Researcher: The target is a Hahella protein annotated as a thiol-disulfide isomerase/thioredoxin: MRTFKLYGTLGCHLCDLAEEVINDVLEANPDALNFITLAKVDISDSDDLMTAYAERIPVLACAETQAELAWPFDHQAFVNFLNQNLR

The starting nanobody is: QVQLVESGGGLVQAGDSLTLSCAASGRSLSALGFGWFRQHPGKEREFVASITSKDRSTYYADSVKGRFTISRDDVKNMVYLQMNSLKPEDTAVYYCAAGFEIDELTEEEQYAYWGQGTQVTVSS

How does it sit?

Modeller: All structures and binding outcomes here are computational estimates, and none has been measured. Numbering runs sequentially along each chain. The nanobody lies against a mostly helical surface. Its CDR3 puts Phe100 against target Ala32, Phe35 and Leu86, and Ile102 against target His75, Gln76 and Val79, while two backbone hydrogen bonds reach target Asn83. CDR1 and framework Val2 also gather around target Phe35.

Researcher: Sort the candidate with D103W, A112G and Y113R: stronger binder, weaker, or no change?

Modeller: Much weaker, by prediction, with no reliable pose. Binder Asp103 only grazes target Gln76, but Ala112 and Tyr113 both rest on target Leu86. Glycine and charged arginine may cover that leucine poorly, though no single mutation can be blamed.

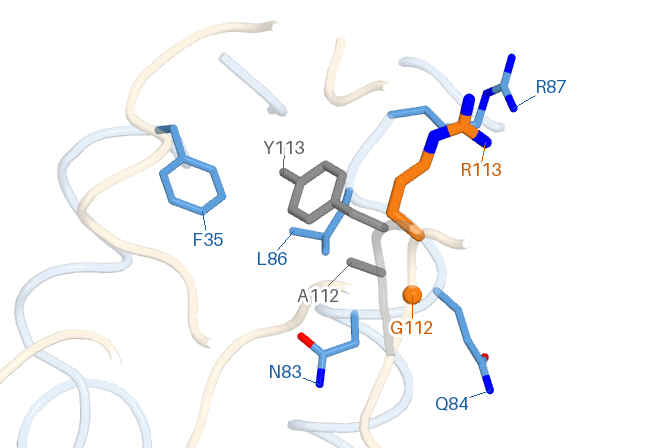
A112G and Y113R near target Asn83 and Leu86, with old side chains gray, new ones orange and target residues blue. Only one of the repeated predictions is pictured each time, with dashes for its possible hydrogen bonds; a bond that most other predictions lack is treated as absent in the text.

Researcher: How do S28G, F100L and D103Y affect the favourability of binding?

Modeller: It goes up in the prediction, making this candidate the template, the best design so far. In CDR1, Gly28 gives up serine's hydrogen bond to target Asn34. In CDR3, Leu100 keeps phenylalanine's contacts, and Tyr103 packs against target His75. Binder Ile102 also reaches target Val25, and Gln110 bonds to target Gln76. Better CDR3 packing may outweigh the lost bond, but the credit is shared.

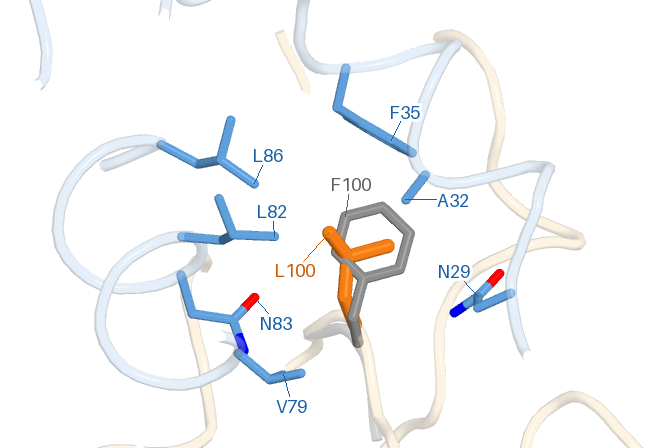
F100L among target Ala32, Phe35 and Leu86.

Researcher: Should A31H with L100N and I102V be avoided?

Modeller: Yes, predicted binding drops sharply, and the pose becomes uncertain. In the template, CDR1's Ala31 touches target Asp31, while Leu100 and Ile102 cover largely nonpolar patches. Polar asparagine and shorter valine plausibly weaken that cover, although the bulkier histidine could also contribute.

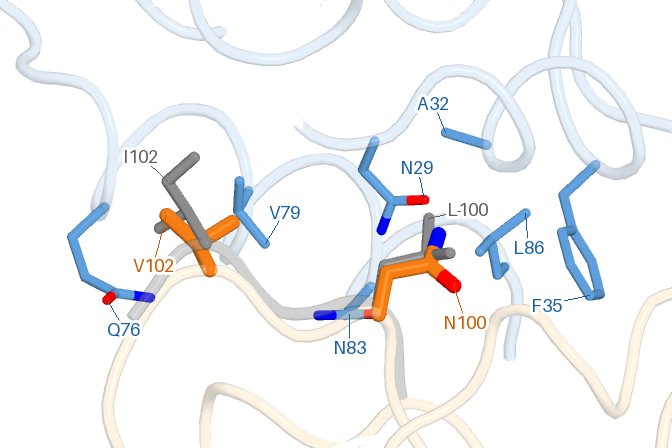
L100N and I102V laid onto the template's pose, near target Phe35, Val79 and Leu86.

Researcher: My colleague thinks E101D binds more poorly than the template. Is that true?

Modeller: No, it is predicted to bind far more strongly, and becomes the template. This CDR3 residue keeps its charge and its backbone hydrogen bond to target Asn29. Elsewhere, binder Val2 and Ala31 gain packing against target Phe35 and Ser30 bonds to target Asp31, while Ile102 and Gln110 let go of target Gln76. The shorter side chain may help the loops settle.

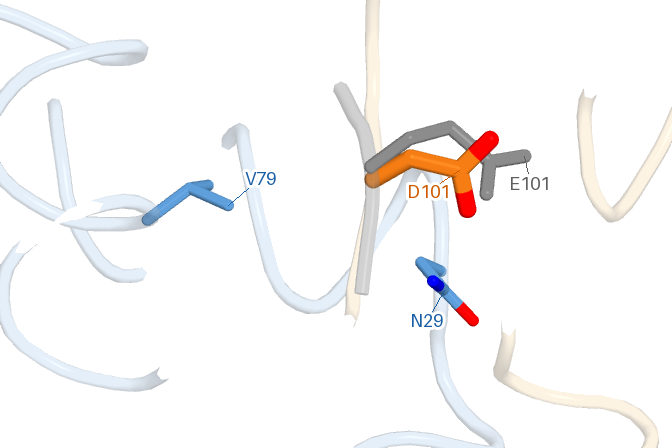
E101D beside target Asn29 and Val79.

Researcher: True or false: with G99Q and E104H, the nanobody no longer binds as well as the template.

Modeller: True, it is expected to bind far less well. Position 99 skims target Asn83 either way, and His104 loses glutamate's faint contact with target Gln76. Binder Leu100 leaves target Leu82, Ile102 leaves target His75, and Gln110 loses its backbone bond to target Asn83, suggesting a disturbed CDR3.

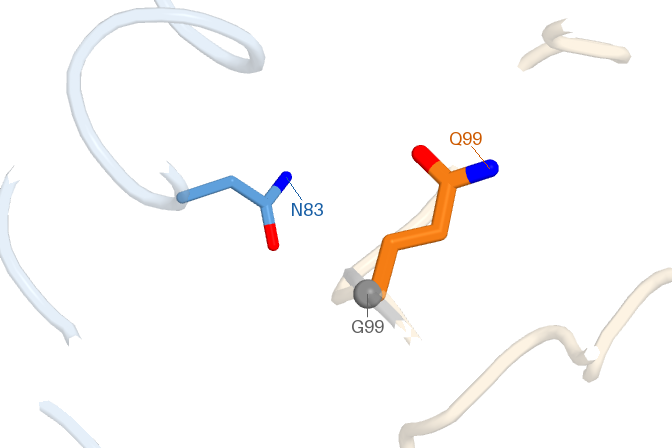
G99Q beside target Asn83.

Researcher: Which bin for L32D with I102V: stronger, weaker or unchanged?

Modeller: Predicted much weaker, without a dependable pose. CDR1's Leu32 lies against target Phe35, an unwelcoming neighbour for a carboxylate. Valine also shortens the side chain covering target Val25, His75 and Val79. Either mutation could be responsible.

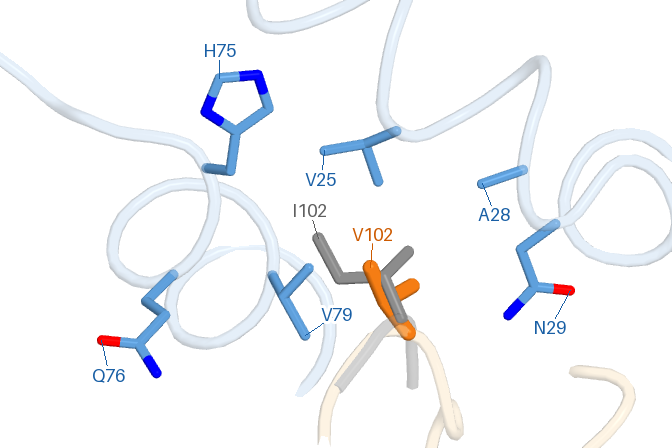
I102V near target Val25, His75 and Val79.

Researcher: What do K54G, G99M and L100I do to the favourability of binding?

Modeller: It falls steeply in the model. Glycine removes CDR2's salt bridge from Lys54 to target Asp31, along with its packing on target Asn29. Ile100 misses target Leu82, which leucine reaches. Met99 packs against target Asn83, but Gln110 trades its backbone bond there for a hydrogen bond to target Asn80. The losses apparently outweigh the gains.

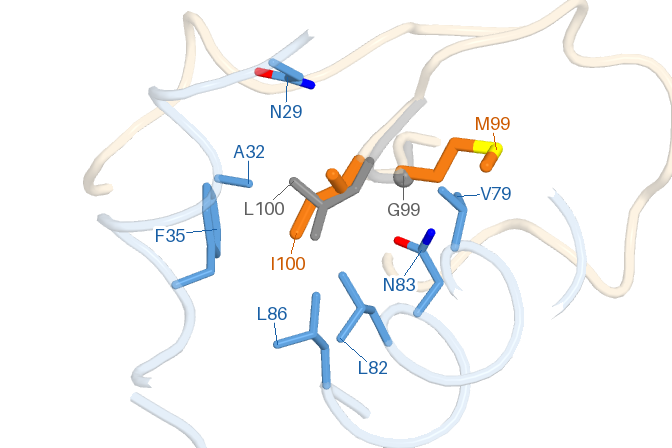
L100I and G99M near target Phe35, Leu82 and Asn83.

Researcher: Should I102T be avoided?

Modeller: Yes, predicted binding drops. Isoleucine packs against target Val25, His75 and Val79, whereas threonine only brushes the valines. Binder Ala31 also slips off target Phe35. This lone mutation suggests that the patch needs isoleucine's reach, its hydrophobicity, or both.

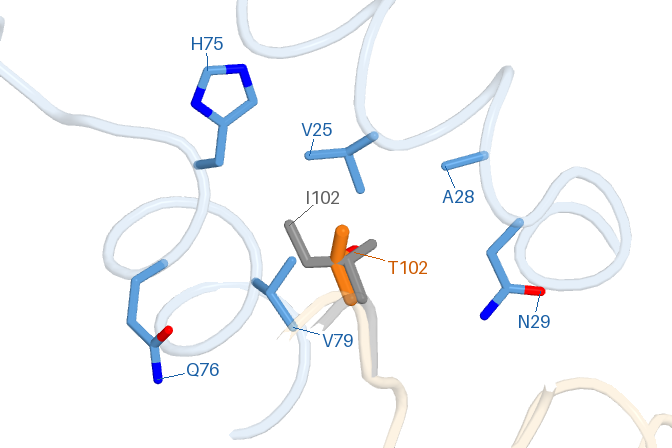
I102T near target Val25, His75 and Val79.

Researcher: My colleague expects S57R with E104G to bind more poorly. What is your opinion?

Modeller: The prediction is stronger binding, so this becomes the template. Neither Arg57 in CDR2 nor Gly104 in CDR3 holds steadily to the target. Binder Gln110 gains a hydrogen bond to target Asn80, while Tyr103 leaves target His75. The contacts don't clearly explain the improvement. A more positive charge or a freer loop might contribute.

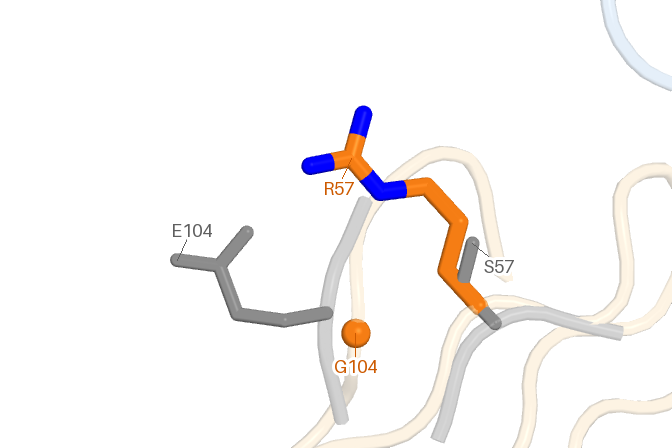
E104G and S57R, with no target residue close enough to be drawn.

Researcher: True or false: L32F binds less well than the template.

Modeller: True, as modelled. Phe32 meets target Phe35 as leucine does, but binder Val2, Leu100 and Tyr113 all lose that ring. Ala112 gains contact with target Leu86, apparently too little to compensate. The larger side chain may crowd its neighbours out of a shared contact.

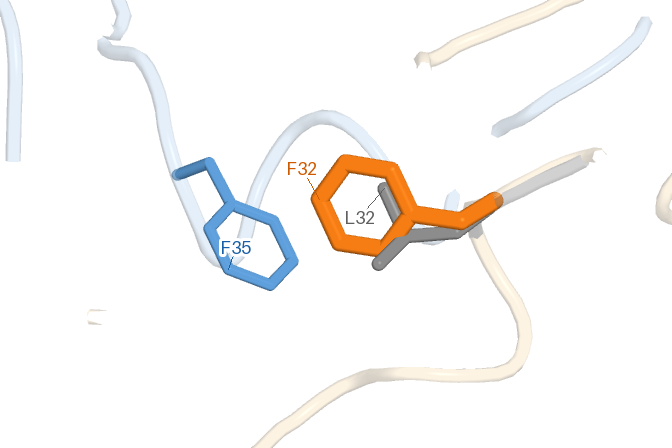
L32F beside target Phe35.

Researcher: Is Y113F a stronger binder, a weaker one, or no change?

Modeller: Essentially no predicted change, so the template stays. At the end of CDR3, phenylalanine keeps tyrosine's contact with target Phe35 and adds target Leu86. The hydroxyl seems dispensable, and the extra contact brings no clear benefit.

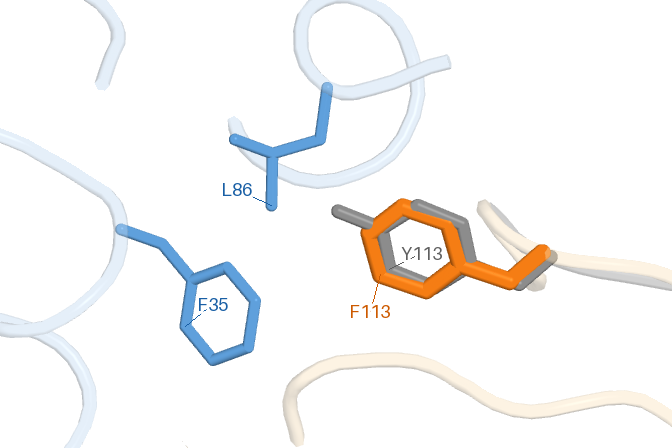
Y113F beside target Phe35 and Leu86.

Researcher: How is the favourability of binding affected by L105F?

Modeller: It goes down in the calculation. CDR3's Leu105 only skirts target Gln76 and Asn83, while phenylalanine packs against target Val79. The contacts don't explain the decline, though accommodating the ring might strain the loop.

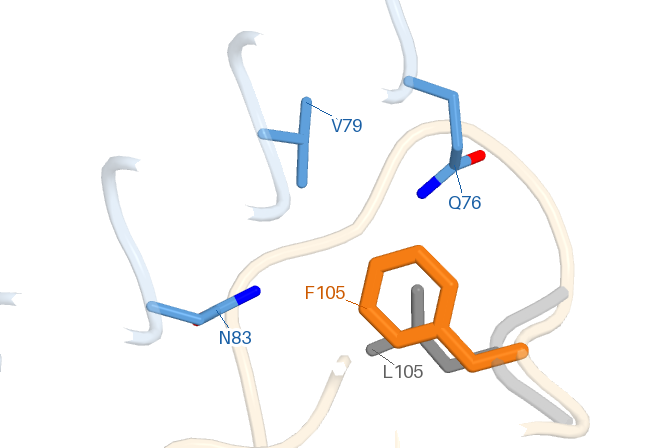
L105F near target Gln76, Val79 and Asn83.

Researcher: Should L100F with Y111T be avoided?

Modeller: Yes, computed binding drops greatly. Phe100 keeps leucine's partners and adds packing against target Asn83, and Thr111 retains tyrosine's backbone bond to target Arg87. Binder Glu109 and Ala112 gain contacts too. However, binder Lys54 loses its salt bridge to target Asp31, Asp101 its bond to target Asn29, and Ala31 its contact with target Phe35. Either mutation might shift the nanobody away from that side of the site.

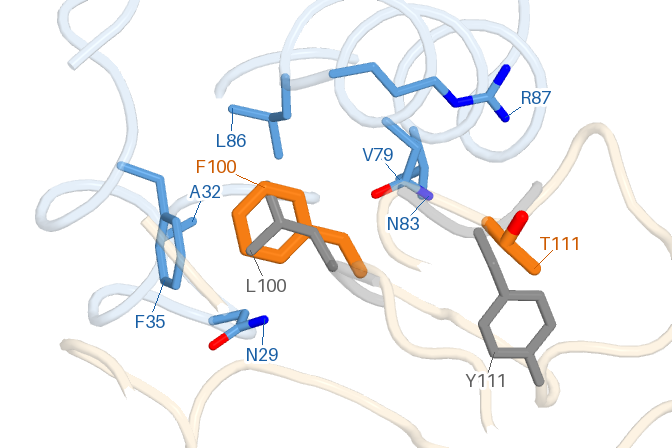
L100F and Y111T near target Phe35, Leu86 and Arg87.

Researcher: Is my colleague right that L100F with A112Y binds more poorly?

Modeller: Yes, far more poorly by prediction, and no convincing pose emerges. In the template, Leu100 and Ala112 both contact target Asn83, so enlarging both may overcrowd that spot. Phenylalanine fits at 100 in the starting design, so it cannot simply be forbidden.

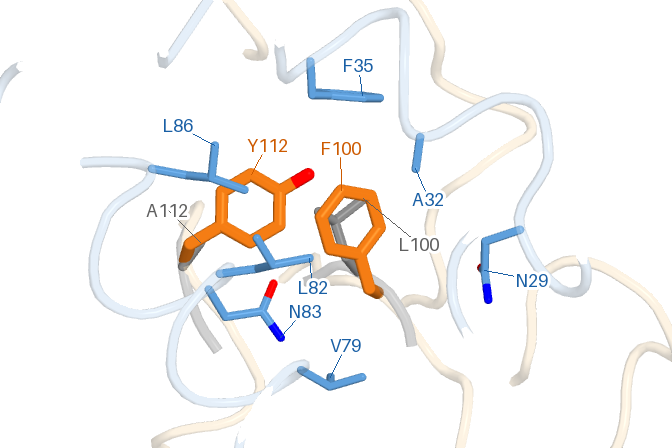
L100F and A112Y near target Phe35, Asn83 and Leu86.

Researcher: True or false: R27M no longer binds as well as the template.

Modeller: False, predicted binding is about the same, and the template is kept. CDR1's Arg27 by now only grazes target Asn34 and Phe35, and methionine just brushes Phe35. The charge appears to matter little at this edge.

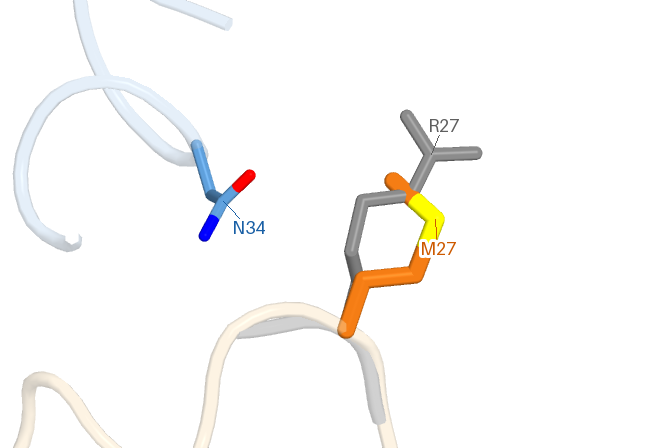
R27M near target Asn34.

Researcher: Where does D101Q fall: stronger, weaker or unchanged?

Modeller: Much weaker, according to the model. The backbone bond to target Asn29 survives and binder Ala112 gains target Leu86, but Lys54 leaves target Asn29, Ile102 leaves target His75, and Glu109 loses its backbone bond to target Arg87. Glutamate and glutamine are both longer than aspartate and both fare worse, so length probably matters, and charge may too.

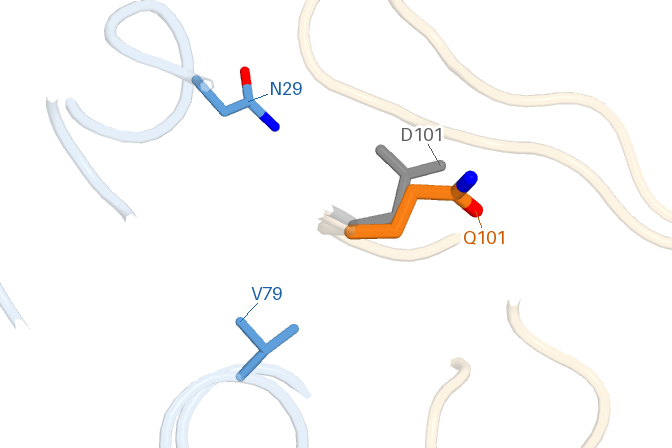
D101Q beside target Asn29 and Val79.

Researcher: Which design comes out best overall?

Modeller: The one carrying S28G, S57R, F100L, E101D, D103Y and E104G. It has a confidently modelled interface and is predicted to bind far better than the start: QVQLVESGGGLVQAGDSLTLSCAASGRGLSALGFGWFRQHPGKEREFVASITSKDRRTYYADSVKGRFTISRDDVKNMVYLQMNSLKPEDTAVYYCAAGLDIYGLTEEEQYAYWGQGTQVTVSS

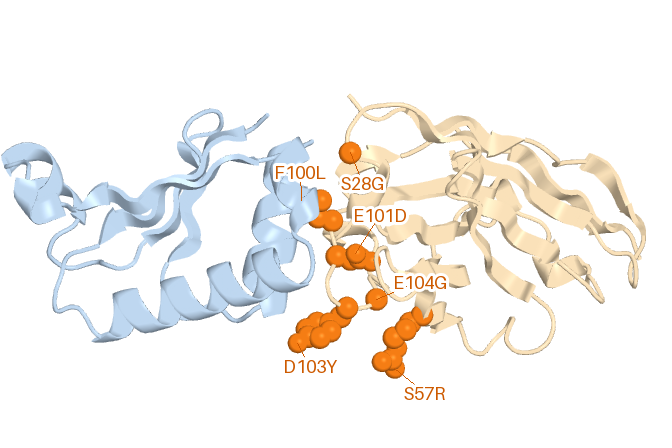
The final complex, with the target pale blue, the binder pale orange and side chains differing from the start as orange spheres.

Researcher: What does this target want from a binder?

Modeller: The predictions favour snug hydrophobic cover of two patches. Binder Leu100 spans target Ala32, Phe35, Leu82 and Leu86, with Val2, Ala31, Leu32 and either tyrosine or phenylalanine at 113 sharing target Phe35. Binder Ile102 covers target Val25, His75 and Val79.

Around those patches, they favour short, acidic Asp101, the clearest single improvement, with its backbone bonded to target Asn29. Binder Lys54 and Ser30 supply a positive charge and a hydroxyl for target Asp31. Gln110 bonds to target Asn80, and the CDR3 backbone holds target Asn83 and Arg87.

They argue against phenylalanine at binder positions 32 and 105, threonine at 102, and longer side chains at 101. More tentatively, since these mutations come only in combinations, avoid polar replacements at 32 and 100 and bulk at 99 and 112. A new contact is no guarantee of better predicted binding, especially when it displaces those already in place.